The target is a pyruvate kinase C-terminal domain-containing protein from an Elusimicrobiota bacterium.

Target sequence: MTEKTITYLHKAGLAETKACVKAAAKRAKELGIRQIVVSTTSGRSALNMAQALKDIGHKAEVIGVGYSAEYAAKWGAFDSKIQGQAEKLGARFIKGTHIMGGLDSAVASSLGGAVPGKIIAAAYYTFGQGCKVAVEVAAMAADQGCVSAKNPVISLGGTAEGVDTALVLNPATASQLFSLKIREVVCMVSGKM

Starting binder sequence: SSDYERFKVMTDAELDAQGQATMREIRRLERALAADPGSRRIARQLDKARANWGAIKALLGLP

A model of the two together, with the target as the first chain:
């Protein structure tokens, strides 16, 4: 049995992103994790993650996960300067259709009712929005062949903007989502009690 | 705090429109705060808009 600490944040979203990425970088070094998945709109969270890894001298691939082309046009695309800065630090970027939205959102909009993706998302939201997003972007990266169940990763997600949750997990593709294993919660929002 | 109770009774089409308006407001407030970094009023408005965006994203299932 081994005891581990969790970094608990007071605020969701952008406000404490630096603490979240620092906790993730430290844990990646402790576990020898070589791949880190980060939800990002502009690329800023991926840049922050890559910088935090550089600051502690830990080599890991940062995979920034953004929106599909349609959703990027609506909700925000990568900023070319931020993306370039992160890539110089070894990050790479992918885009994709979010697995708990996408098709299920189309079904909900056209036909109504509770759809599987929204139900699954609701369960993860009980750990915070960042938890759902961290699971989702890890599956998106697995779908594109960037990560696999054979190698644990740290995956980061957030609320609105930034990151506020960091999980150690074994990834899975969307079709194998229930084989995904959350191993540790490195950082999450506790908020006020 | 967010306006979650107002959003949760909206259709996905209404939430989409509300999300677009909230994103535009966030960008406007970010520019305003950059021009006036000490403004507690603008900072509070930005915090509210970001909380609303978070709630809308969750209801839409966005990452």
């Amino acid at each position: 049995m081994t005891e581990k600490t969790i970094t608990y944040l007071h605020k969701a979203g952008l406000a404490e992103t630096k603490a979240c990425v620092k906790a993730a970088a430290k844990r990646a070094k402790e576990l020898g994790i070589r791949q880190i998945v980060v939800s990002t709109t502009s690329g800023r969270s991926a840049l922050n993650m890559a910088q935090a890894l550089k600051d502690i001298g830990h080599k890991a691939e940062v995979i920034g996960v953004g929106y599909s082309a349609e959703y990027a046009a609506k909700w925000g695309a990568f900023d070319s300067k931020i993306q370039g800065q992160a890539e110089k630090l070894g990050a790479r970027f992918i885009k994709g259709t979010h697995i708990m939205g996408g098709l299920d959102s189309a079904v909900a909009s056209s036909l109504g009712g509770a759809v599987p993706g929204k139900i699954i998302a609701a369960a993860y939201y009980t750990f915070g929005q960042g938890c759902k997003v961290a699971v989702e972007v890890a599956a998106m990266a697995a779908d594109q062949g960037c990560v696999s169940a054979k190698n644990p990763v740290i995956s980061l997600g957030g609320t609105a903007e930034g990151v506020d949750t960091a999980l150690v997990l074994n990834p899975a593709t969307a079709s194998q989502l229930f084989s995904l294993k959350i191993r540790e919660v490195v950082c999450m929002v506790s908020g006020k009690m | 705090s967010s306006d979650y109770e107002r959003f949760k009774v909206m259709t996905d089409a209404e939430l989409d429109a509300q999300g677009q308006a909230t994103m535009r407001e966030i960008r406007r407030l970010e520019r305003a705060l950059a021009a006036d970094p000490g403004s507690r009023r603008i900072a509070r408005q930005l915090d509210k808009a970001r909380a609303n965006w978070g709630a809308i994203k969750a209801l839409l299932g966005l990452p």

All structures and binding outcomes here are computed predictions, untested by experiment.

## Tryptophan at 62

What happens when the starting binder, our first template, takes the change L62W? It is predicted to bind worse. The tryptophan keeps leucine's packing against target Y71 and W75 and adds a hydrogen bond to Y71. However, binder L60 loses W75 and binder D12 loses its hydrogen bond to target S109, suggesting that the large ring unsettles the fit.

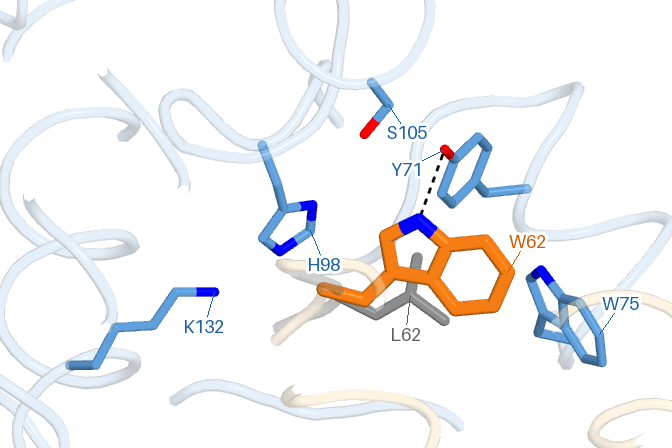
L62W near target Y71 and W75, with the old side chain gray, the new one orange and target residues blue. Throughout, dashed lines are the polar contacts of just the one model drawn; only those that persist from model to model count as bonds in the text.

## Phenylalanine at 12

How does D12F fare? Predicted binding is about the same. This helix 2 position trades a hydrogen bond to target S109 for packing against S105 and S109, apparently an even exchange.

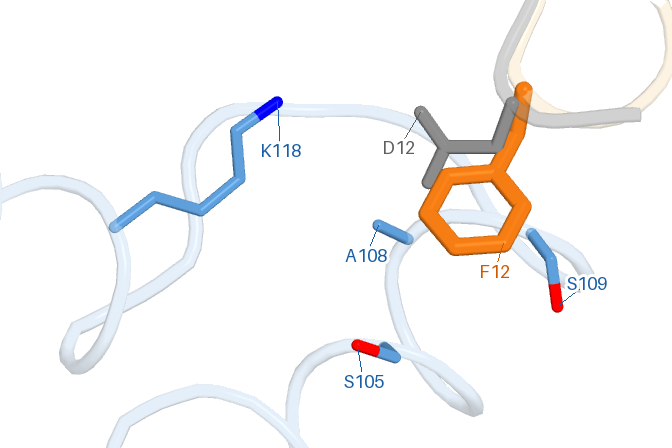
D12F beside target S105 and S109.

## Glutamate at 16

What does D16E do in helix 2? It is predicted to improve binding. Like aspartate, glutamate forms a salt bridge with target K74 and rests against W75, but its extra reach may suit this pairing better. Binder Q20 also gains a hydrogen bond to the K74 backbone. This mutant becomes the template.

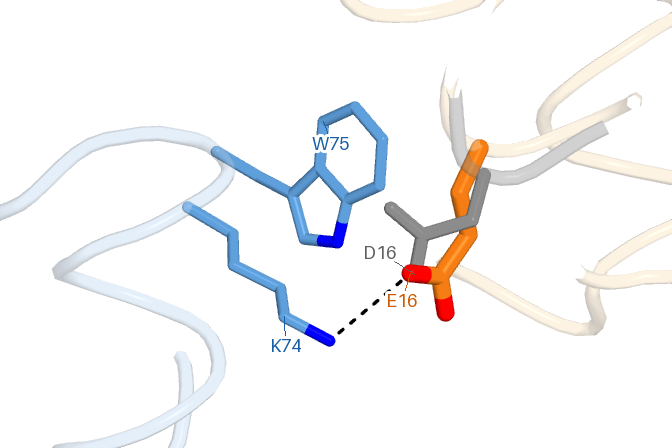
D16E with target K74 and W75.

## Positions 16 and 60

What about E16T with L60A? The mutant is predicted to bind worse. Threonine still meets target W75 but loses the K74 salt bridge, while alanine in helix 3 gives up leucine's contact with W75. Either loss could be responsible.

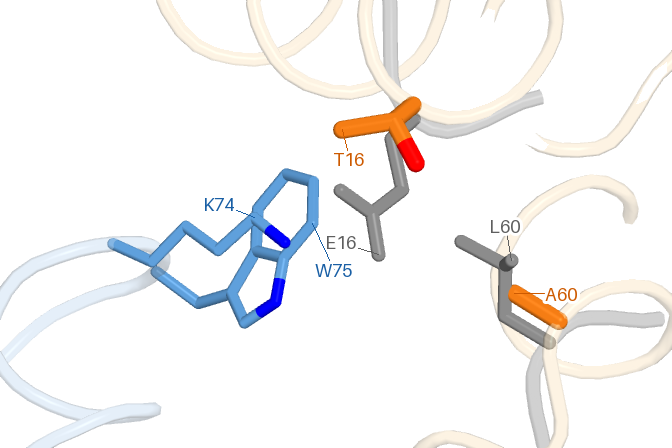
E16T and L60A with target K74 and W75.

## Positions 27 and 50

How do R27K and R50D act together? They are predicted to impair binding. In helix 2, lysine fails to keep R27's salt bridge with target E161. R50, in helix 3, only grazes E161 in this template, but aspartate brings negative charge to that acidic neighborhood. Both changes may contribute.

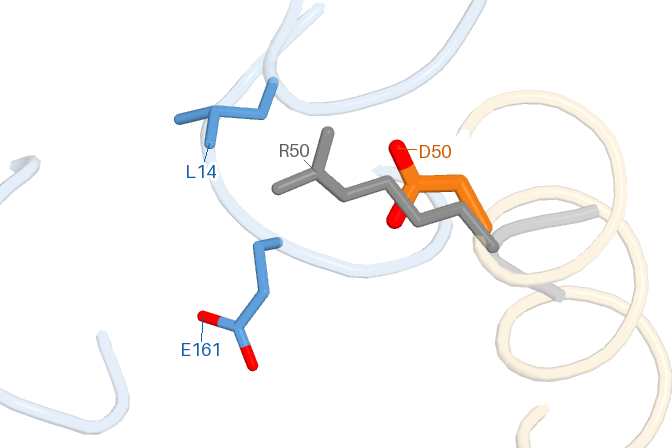
R50D near target L14 and E161.

## Positions 54 and 58

What follows from G54F with A58R? Predicted binding is far worse, and no reliable bound arrangement emerges. In the template, these small helix 3 residues make backbone hydrogen bonds, G54 to target Q129 and A58 to Y125. Such a close approach probably leaves little room, though the two changes cannot be judged separately.

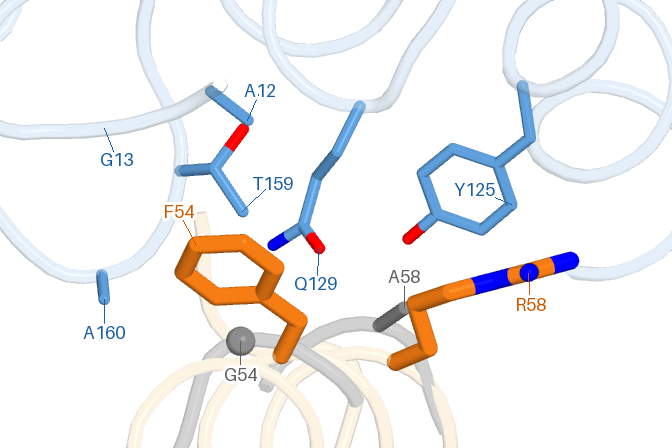
G54F and A58R near target Y125, Q129 and T159.

## Isoleucine at 16

What is the effect of E16I? It is predicted to impair binding. Isoleucine preserves the contact with target W75 but cannot form a salt bridge with K74. With the threonine mutant, this suggests that the negative charge matters here.

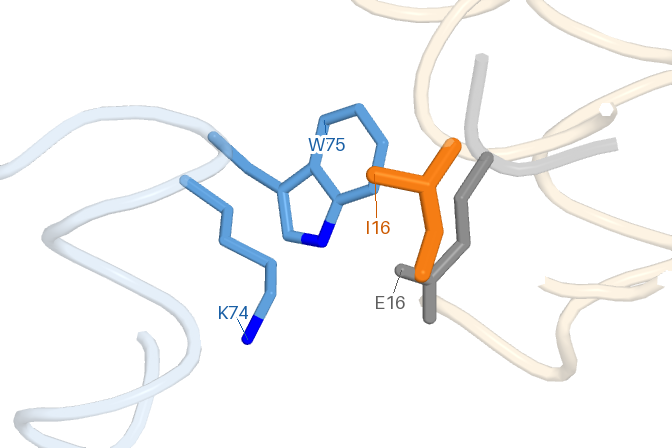
E16I beside target K74 and W75.

## Histidine at 61

How does G61H play out in the binder's C-terminal loop? The binding prediction hardly moves. Histidine keeps glycine's backbone hydrogen bond to target K132 and adds packing against K118 and Y125. There seems to be room for a side chain, but these contacts bring no clear gain.

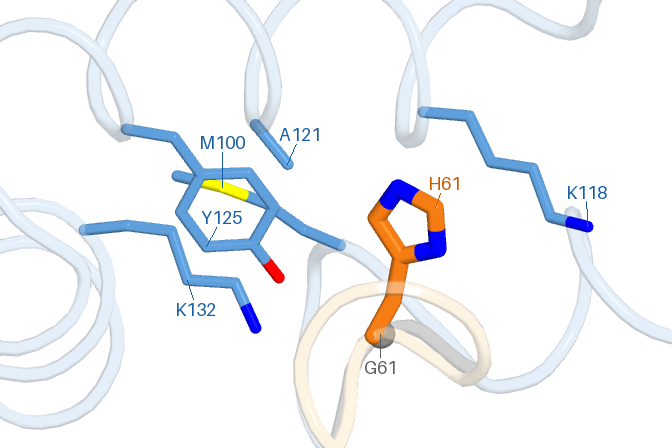
G61H among target K118, Y125 and K132.

## Positions 62 and 63

What comes of pairing L62Q with P63A? The pair is predicted to bind worse. Glutamine forms hydrogen bonds to target Y71 and W75 but no longer packs against W75. Alanine reaches K132 through its backbone but loses proline's contacts with Y67, H98 and V133. The new polar contacts apparently do not repay the combined loss of packing.

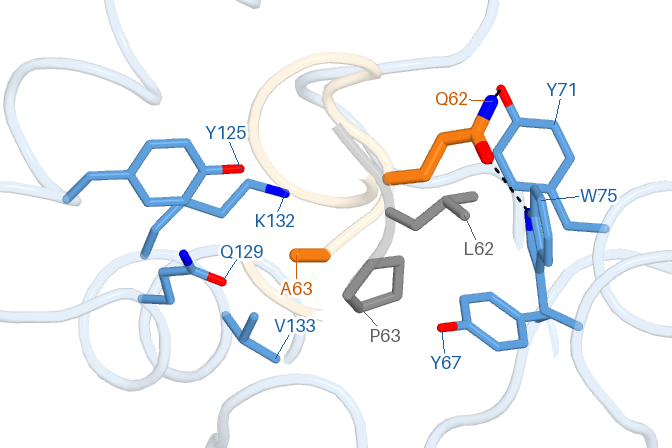
L62Q and P63A near target Y67, Y71, W75 and V133.

## Valine at 61

What does G61V bring? The mutant is predicted to bind better. Valine retains the backbone bond to target K132 and nestles against M100, G101 and K118. Its compact branch appears to fill space by M100 and G101 that neither glycine nor histidine uses. The template now carries D16E and G61V.

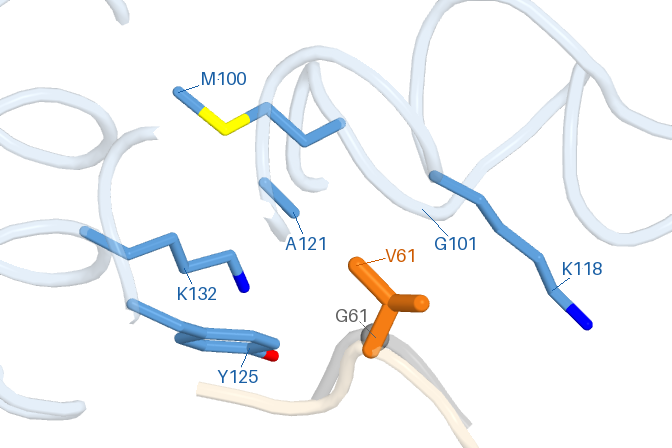
G61V among target M100, G101 and K118.

## Serine at 50

How does the template respond to R50S? Binding is predicted to get worse. In this template R50 forms a salt bridge with target E161, whereas short, neutral serine only brushes A160. Binder K57 also loses a hydrogen bond to target Y67. A long, positive side chain seems to suit this spot.

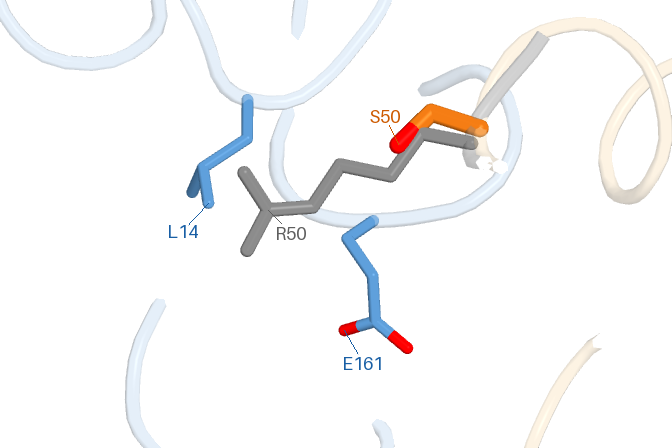
R50S near target L14 and E161.

## Threonine at 61

Where does V61T leave the design? It is predicted to bind about equally well. Threonine, similar in shape to valine, keeps the contacts with target M100, G101 and K132 and replaces packing against K118 with a hydrogen bond. Shape may matter more than polarity here. The template keeps valine.

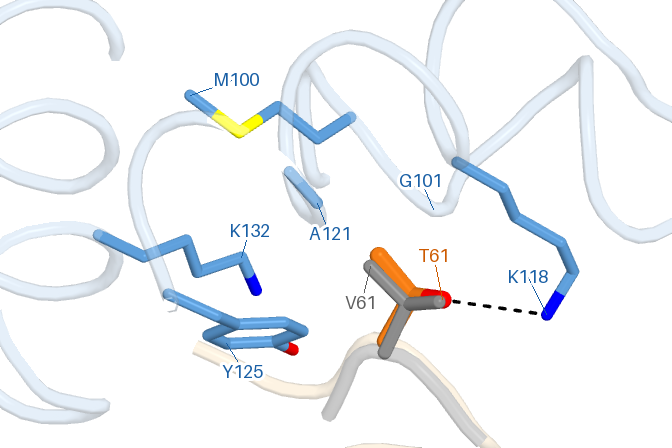
V61T with target M100, G101 and K118.

## Positions 23 and 54

What do M23S and G54L do together? They are predicted to impair binding severely, leaving no trustworthy pose. Serine is probably too short to replace M23's packing from helix 2 against target W75, and leucine adds bulk where G54 approaches Q129. Either could be the cause.

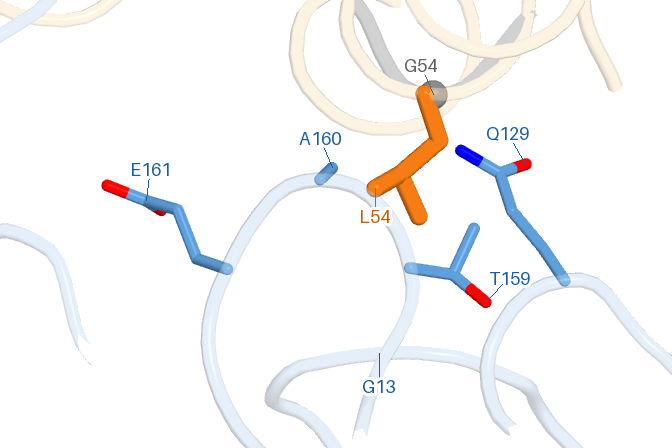
G54L, laid onto the template's pose, near target Q129, T159 and A160.

## Aspartate at 54

And G54D alone? It is predicted to bind far worse. The backbone bond to target Q129 survives and aspartate presses against T159, but binder R50 loses its salt bridge to E161 and binder K57 its hydrogen bond to Y67. Charge may play a part, though crowding would fit all the replacements tried at 54.

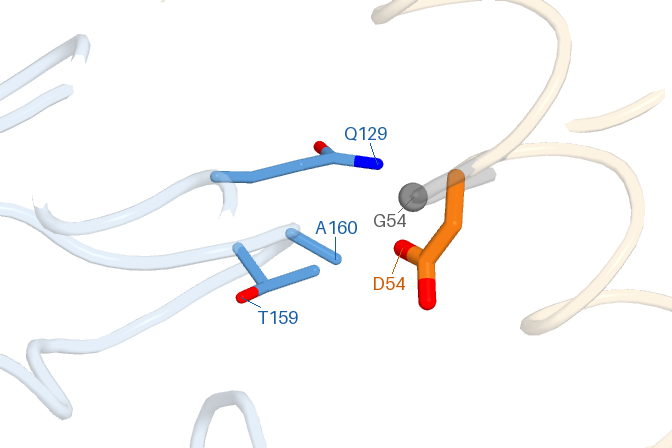
G54D beside target Q129, T159 and A160.

## Positions 60 and 62

What results from L60F with L62V? The mutant is predicted to bind far worse, and its placement is uncertain. In the template, both leucines lie against target W75, and L62 also meets Y71. Enlarging one and shortening the other may spoil the fit to these rings.

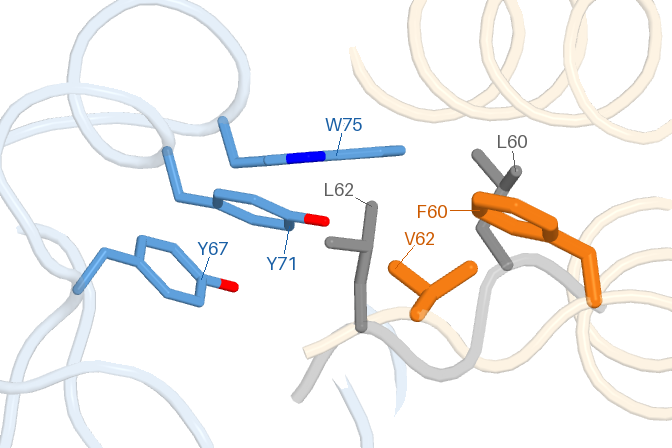
L60F and L62V near target Y67, Y71 and W75.

## Positions 32 and 63

How does A32E with P63L turn out? The combination is predicted to improve binding. Leucine keeps proline's contacts with target Y67 and H98 and exchanges V133 for E136, V137 and M140, while binder L62 gains packing against Y67. Position 32, in helix 2, makes no lasting target contact before or after. The broader packing at 63 is the likelier explanation, but neither change is tested alone. Both enter the template.

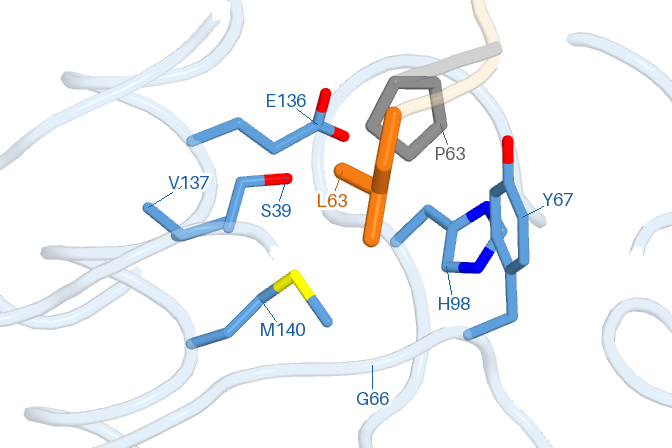
P63L among target Y67, H98, E136, V137 and M140.

## Valine at 60

What does L60V do? It is predicted to impair binding greatly. Valine still touches target W75, but the binder shifts, and its Q20 and M23 come away from that ring despite new contacts elsewhere. Leucine's length and shape may help seat both helices around W75.

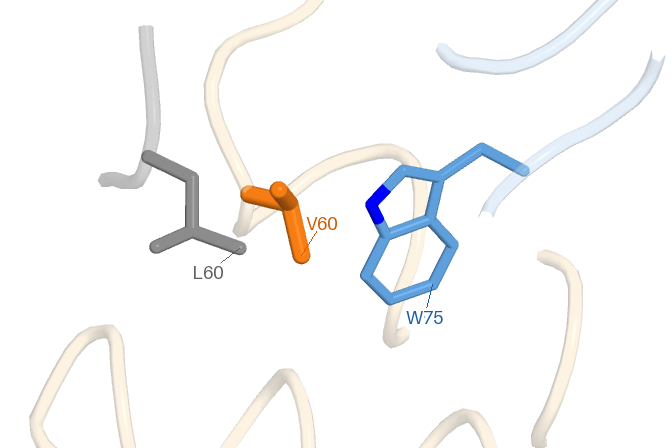
L60V against target W75.

## What the target wants

The best design carries D16E, A32E, G61V and P63L. It is predicted to bind far better than the start, with a confidently modelled interface.

Final binder sequence: SSDYERFKVMTDAELEAQGQATMREIRRLERELAADPGSRRIARQLDKARANWGAIKALLVLL

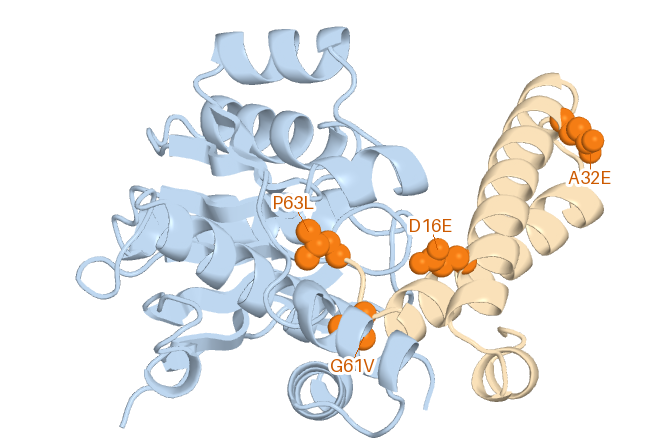
The final complex, with the target pale blue, the binder pale orange and side chains that differ from the start as orange spheres.

The predictions favor a binder that surrounds target W75 with E16, Q20, M23, W53, L60 and L62. Leucine is preferred at 60 and 62, where every mutant with a replacement fares worse. In the binder's terminal loop, they favor valine or threonine at 61, facing target M100 and G101, and probably leucine at 63, reaching V137 and M140.

They also favor complementary charges: binder glutamate at 16 for target K74, and arginine at 50, and perhaps 27, for target E161. Binder position 12 accepts either aspartate or phenylalanine.

Where helix 3 approaches target Q129 and Y125, the predictions favor glycine at 54 and, less certainly, alanine at 58. They argue against adding a side chain at 54, removing the charges at 16 and 50, or reshaping the leucines beside W75.